Mutations in a minibinder against the Atopomonas ligand-binding SRPBCC domain-containing protein

Target sequence: MLTLHFTSQLDASPETVWEWISHADTLREEFQPWLHLSAPDGIESLANLDIVPDQPIFTSWMWLFGVLPIGRSKVTLKELTPGVGFVEESPMTGVRYWRHERRIHANNGGTLLDDEVTVVPYPFASLRTRLLVSLLFKHRHKVLKARCQQQQAA

Starting binder sequence: DDDELDERMRAFVRVIFDRYAADDDNGITLEQLYRAARRMYREVRRRLDAGDVDADDIQDYAQDEADENGFNPELAMALLIAVILLLD

This is the structural model for those sequences.
């Protein structure tokens, strides 16, 4: 079992950051250009989803660079607190267990973003899994930081 | 199997080449990209076998490959991710 933490200070209000991390389009942009995630039509926001901790809401297919299917996630929300965060606990290709908690709160005139990932890798895949998760979440935080800068320049 | 790995690596590299290599890297060929992927695979595997799995260090390595070979930085990261997915 691996537990990884990622924390970033974002130069945008908590309300603005919540809009980004709770809406399907901007949430999926965090993964671009490396990973493209599918979603059913009509999924616009996490707030529109039913919260049943052990029941997947939909399947998201994961496409490397938009062309190579590498797996899927059976998206399952365990908790949603509007304006604050969420917990997903989703069966996913490539790992035996996946839990992701994301929280935001006001800090230093902006927003502190916290991501906690709990993952159980397949046997002998612990270091590779740690590396992939670390690369992915560092990238996601970099995209959000860049988005803050783009907003300020406008 | 080495032959199976080579087949999978060439397939991934082809997808990456078609998506990214037409942008900023005038003259880079599919074969040059494949050789870079093989170098990255060996280096990432060496680091994993040694227990050296710092994401910042691995990203710096990919950036160094981009700089030394004239690769677009996004191309280098795409190659790195593909290589890591091929590790078993």
């Amino acid at each position: 079992m691996l537990t990884l933490h990622f924390t970033s200070q974002l130069d945008a209000s908590p309300e603005t950051v919540w809009e980004w991390i709770s809406h399907a389009d901007t949430l999926r942009e965090e993964f671009q250009p490396w990973l493209h995630l599918s979603a059913p039509d009509g999924i616009e926001s996490l707030a529109n989803l039913d919260i049943v901790p052990d029941q997947p809401i939909f399947t998201s297919w994961m496409w490397l660079f938009g062309v190579l299917p590498i797996g899927r996630s059976k998206v399952t929300l365990k908790e949603l607190t509007p304006g604050v965060g969420f917990v997903e606990e989703s069966p996913m290709t490539g790992v035996r267990y996946w839990r992701h908690e994301r929280r935001i709160h006001a800090n230093n005139g902006g927003t502190l973003l916290d991501d906690e990932v709990t993952v159980v890798p397949y046997p002998f895949a612990s270091l590779r899994t740690r590396l992939l998760v670390s690369l992915l979440f560092k990238h996601r935080h970099k995209v959000l930081k860049a988005r803050c800068q783009q907003q300020q320049a406008a | 199997d080495d032959d199976e790995l080579d087949e999978r690596m060439r397939a991934f590299v082809r997808v990456i080449f078609d998506r990214y290599a037409a942008d900023d890297d005038n003259g880079i060929t599919l074969e040059q990209l494949y050789r870079a992927a093989r170098r990255m695979y060996r280096e990432v595997r060496r680091r994993l076998d040694a227990g050296d799995v710092d994401a910042d260090d691995i990203q710096d390595y990919a950036q160094d490959e981009a700089d030394e070979n004239g690769f677009n930085p996004e191309l280098a990261m795409a190659l790195l991710i593909a290589v890591i997915l091929l590790l078993d």

All structures and binding changes described here were predicted computationally rather than measured in the laboratory.

1. I16M with I58R gave a large predicted loss, and the starting binder remained the parent sequence. I16 in helix 1 had contacted target F65, and I58 in helix 3 had contacted target L131. The mutant could not be placed reliably, so its contacts were unknown, although a charged arginine would plausibly fit poorly against leucine.

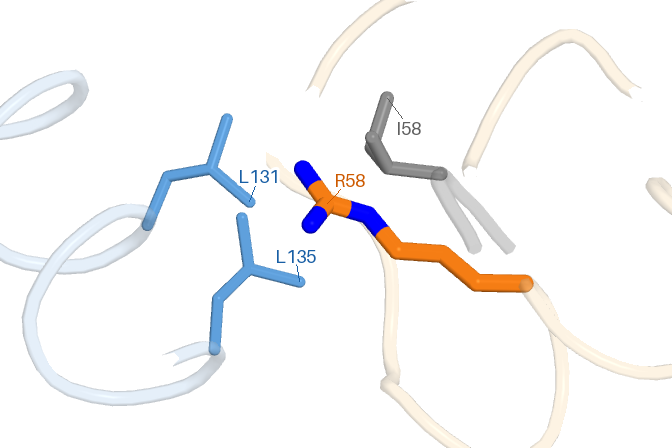
I58R overlaid on the parent's pose near target L131 and L135, with the old side chain gray, the new one orange and target residues blue. Only one of the repeated predictions is pictured each time, with dashes for its possible hydrogen bonds; a bond that most other predictions lack is treated as absent in the text.

2. M9L with D88N was predicted to strengthen binding, and this mutant became the parent sequence. Neither side chain at position 9 in helix 1 touched the target consistently, while neutralizing the terminal D88 side chain removed a salt bridge to target R128. The contacts did not explain the gain.

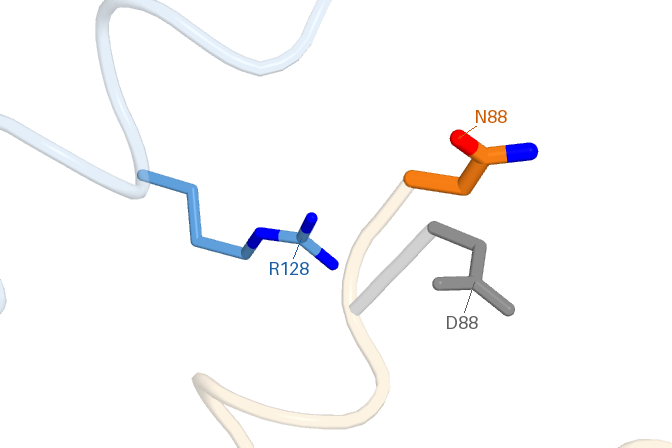
D88N beside target R128.

3. M77I and I81A, both in helix 4, produced a large predicted loss and were discarded. Both positions kept their contact with target W34 and added target F65, but binder L48 and L85 lost target L127 and I70, respectively. Alanine may have filled the hydrophobic interface poorly, although its effect was not separated from that of M77I.

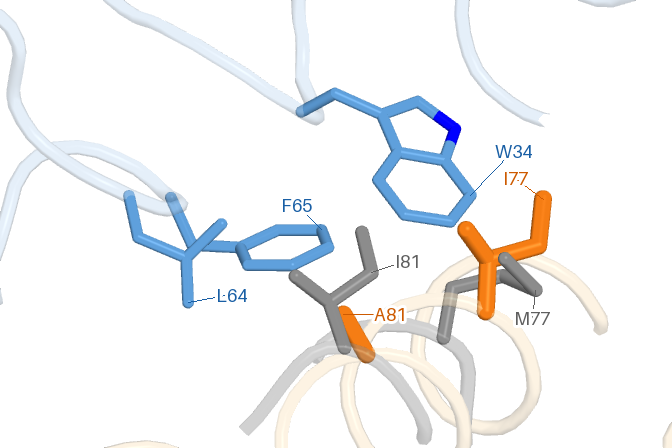
I81A and M77I with target W34, L64 and F65.

4. Combining Y20D, L48F and A78W was predicted to weaken binding greatly, leaving the parent sequence unchanged. Aspartate at position 20 lost the tyrosine's contact with target F65. The larger F48 and W78 additionally reached target R128 and P33, respectively. Charge beside a nonpolar patch, or crowding by the new rings, may have outweighed the added contacts.

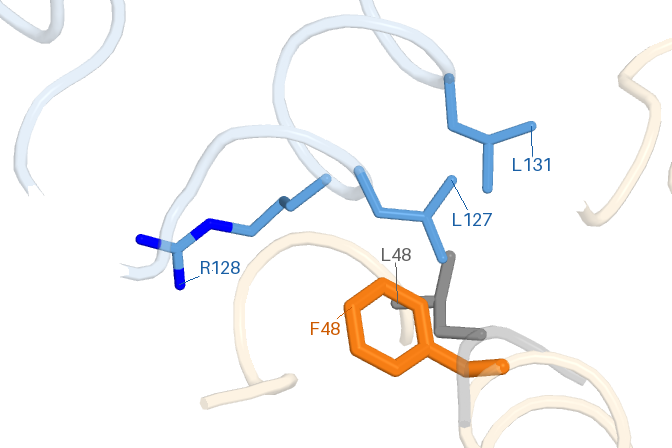
L48F near target L127, R128 and L131.

5. Y20F with L87I yielded a predicted gain, and both were carried forward. Whereas Y20 had contacted only target F65, F20 lay against target P33, W34 and F65, suggesting that the ring suited this nonpolar patch better without its hydroxyl. Loop position 87 kept its backbone hydrogen bond to target R128. Neither mutation was tested alone.

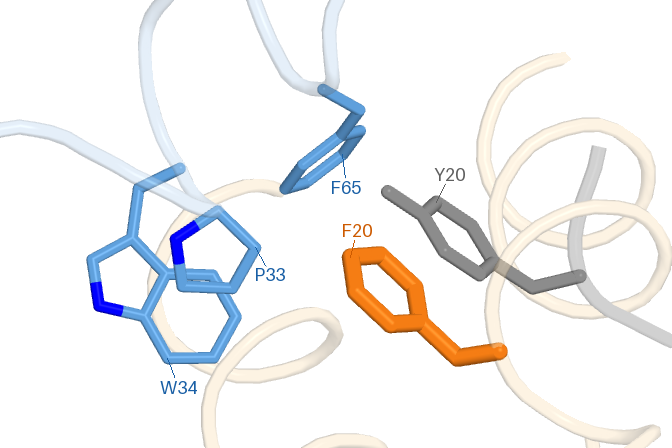
Y20F with target P33, W34 and F65.

6. F12M with A55Y led to a predicted loss and was not retained. In helix 1, M12 kept target L64 and L68 and added target F65. In helix 3, Y55 extended beyond target L135 and K138 to L131 and S134. These broader contacts did not account for the loss, which may have reflected methionine's flexibility or tyrosine's bulk.

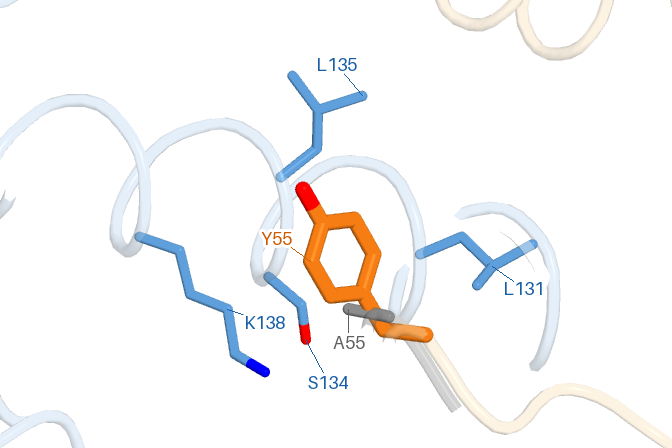
A55Y with target L131, S134, L135 and K138.

7. The Q59N, M77E and I84M mutant showed a large predicted loss and was set aside. The shorter N59 lost a hydrogen bond to target K138 and only grazed target L135. E77 formed a salt bridge to target K142 but lost target L135, while M84 kept the isoleucine's partners. Poorer coverage of that leucine was a possible cause.

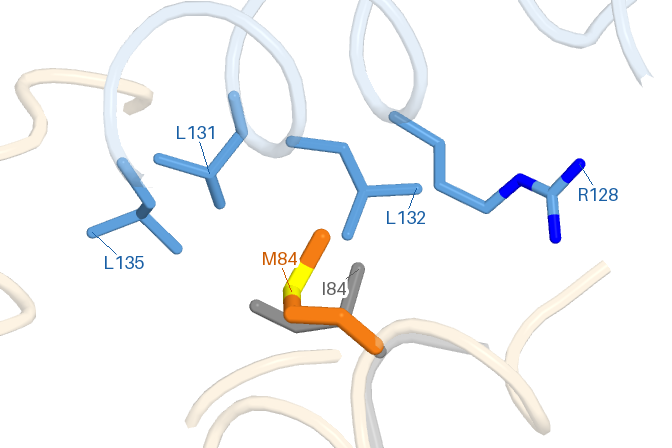
I84M among target R128, L131, L132 and L135.

8. Together, F20N, L48V and I81V were predicted to weaken binding sharply, and none was kept. The small, polar N20 no longer engaged target P33, W34 or F65. V48 and V81 still reached target L127 and W34, respectively, although binder L85 lost target L64. Removal of the aromatic ring offered the simplest explanation, but the shorter valines may have contributed.

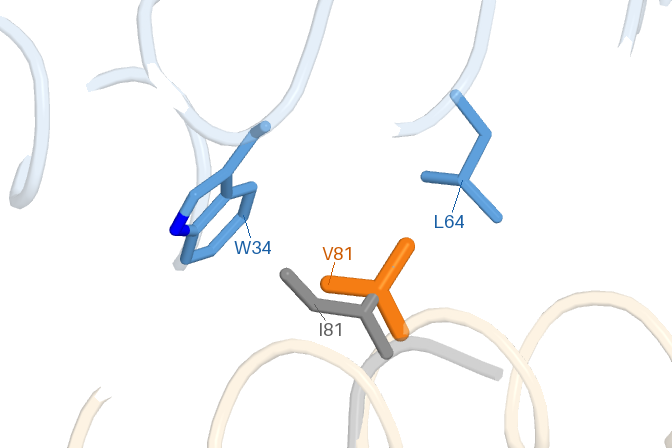
I81V near target W34 and L64.

9. A predicted gain followed L48D, E74I and I84T, making this mutant the parent sequence. D48 in helix 2 still touched target L127. I74 replaced a charged side chain against target W34 with a nonpolar one, plausibly a better match. T84 kept target L131 and L132 but lost target R128. Elsewhere, binder V53 gained contact with target L131 and a backbone hydrogen bond to target R130, suggesting that its loop had settled closer. No single mutation could be credited.

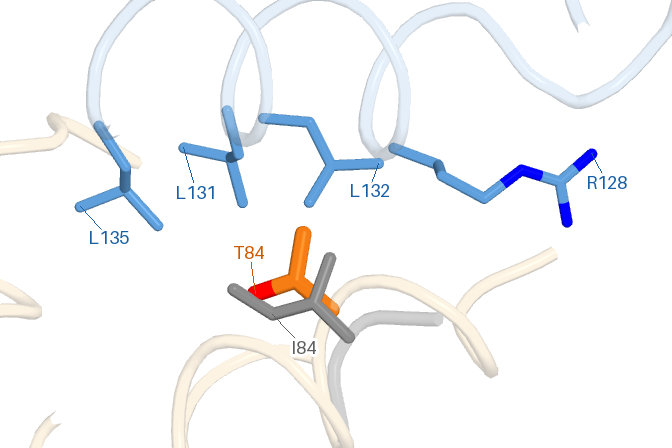
I84T among target R128, L131, L132 and L135.

10. R19Q, D56S and I74Q left predicted binding essentially unchanged and were not adopted. Position 19 exchanged a hydrogen bond to the backbone of target F65 for contact with target V67. S56 replaced the salt bridge to target K138 with a hydrogen bond, and Q74 still met target W34. These positions appeared to accept neutral polar residues, unless opposing effects had cancelled.

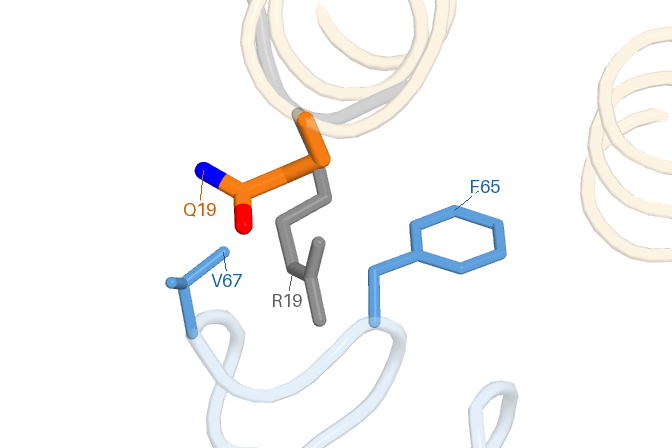
R19Q beside target F65 and V67.

11. I58T with I87V caused a large predicted loss, so the parent sequence stood. In the parent, I58 had no persistent target contact, while I87 touched target L127 and hydrogen-bonded through its backbone to target R128. The mutant's binding mode was too uncertain to interpret. Threonine, being more polar and a poor helix former, may have disturbed helix 3.

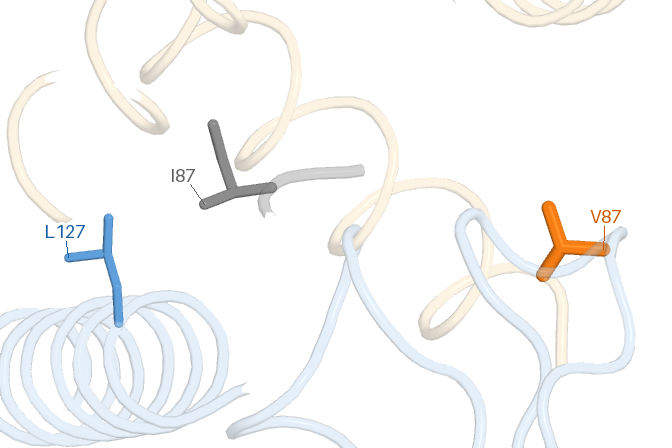
I87V overlaid on the parent's pose beside target L127.

12. V53A, T84I and I87T made little difference to predicted binding and were not kept. A53 and T87 shed nonpolar contacts, including those with target L127, but preserved their backbone hydrogen bonds to target R130 and R128, respectively. I84 regained target R128. The two loop positions may therefore have depended more on backbone than on side chain.

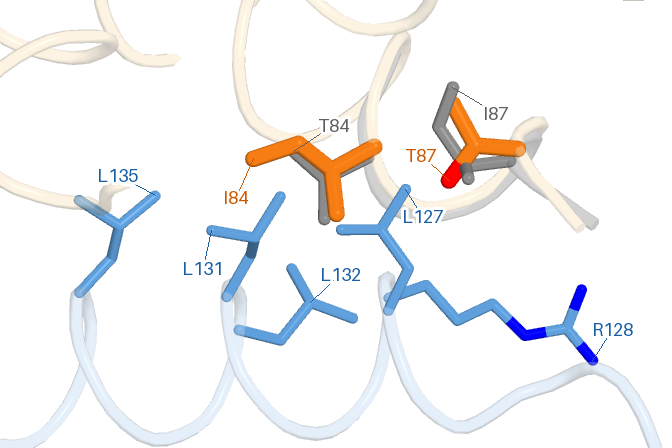
T84I and I87T with target L127, R128, L131, L132 and L135.

13. Q59E with I87V was predicted to be about neutral, and the parent sequence was retained. E59 traded contact with target L135 for salt bridges to target K138 and K142. V87 kept target L127 and the backbone hydrogen bond to target R128. Tolerance of I87V here implicated I58T as the likelier cause of the loss in mutant 11.

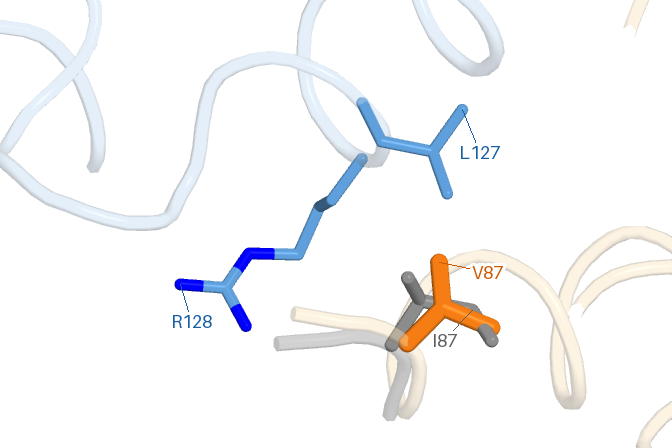
I87V beside target L127 and R128.

14. F20L, T84E and N88D brought a large predicted loss and were rejected. In the parent, F20 had covered target P33, W34 and F65, T84 had met target L131 and L132, and N88 had only brushed target F124 and R128. No dependable model of the mutant complex emerged. Losing the ring and placing a charge against the leucines were both plausible causes.

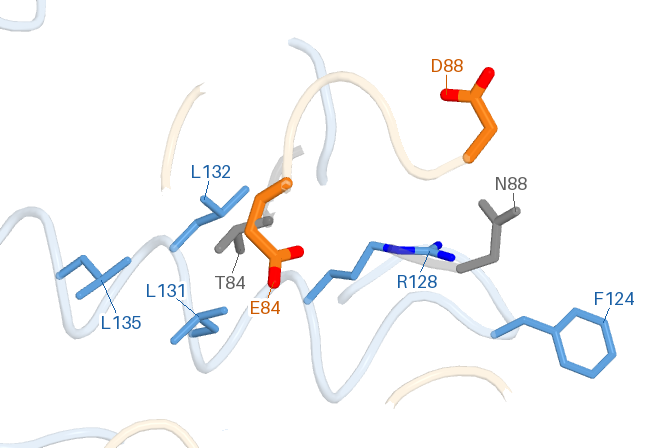
T84E and N88D with target F124, R128, L131, L132 and L135.

15. D48L with A78F was predicted to weaken binding substantially and was dropped. L48 added contact with target R128. F78 kept target F65 and reached target P33, while binder F20 lost target P33 and W34, and binder V53 lost its hydrogen bond to target R130. The new ring may have displaced F20, consistent with the crowding suspected for A78W in mutant 4.

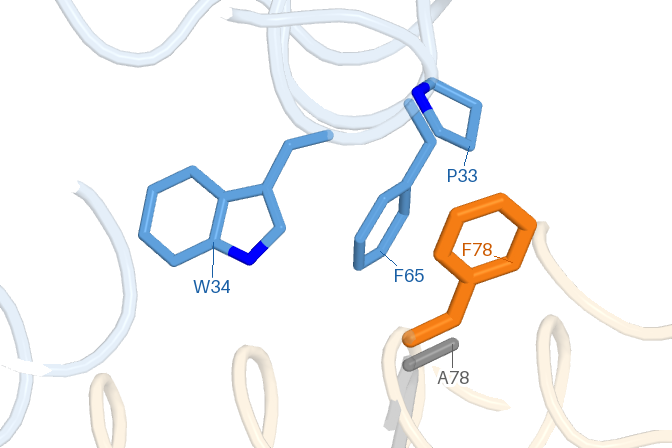
A78F with target P33, W34 and F65.

Mutant 9 was the best design overall, with a large predicted gain over the start and a confidently modelled interface. It carried M9L, Y20F, L48D, E74I, I84T, L87I and D88N.

Final binder sequence: DDDELDERLRAFVRVIFDRFAADDDNGITLEQLYRAARRMYREVRRRDDAGDVDADDIQDYAQDEADENGFNPILAMALLIAVTLLIN

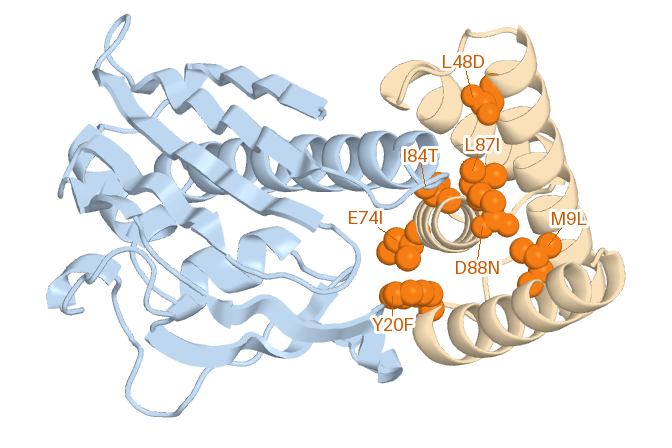
The final complex, with the target pale blue, the binder pale orange and side chains that differ from the start as orange spheres.

Overall, the predictions favored a binder covering two hydrophobic regions, although each preference was inferred from combined mutations. Around target P33, W34 and F65, they favored phenylalanine at binder position 20, a small residue at 78 and sizeable nonpolar side chains at 16, 77 and 81. Along the target helix bearing L127, L131, L132 and L135, they favored threonine or isoleucine at binder position 84, with backbone hydrogen bonds from loop positions 53 and 87 to target R130 and R128. Salt bridges from binder positions 56 and 88 appeared dispensable. The changes to avoid in the binder were loss of the ring at 20, bulk at 78, smaller residues at 81, glutamate at 77 or 84, and polar replacements for I58.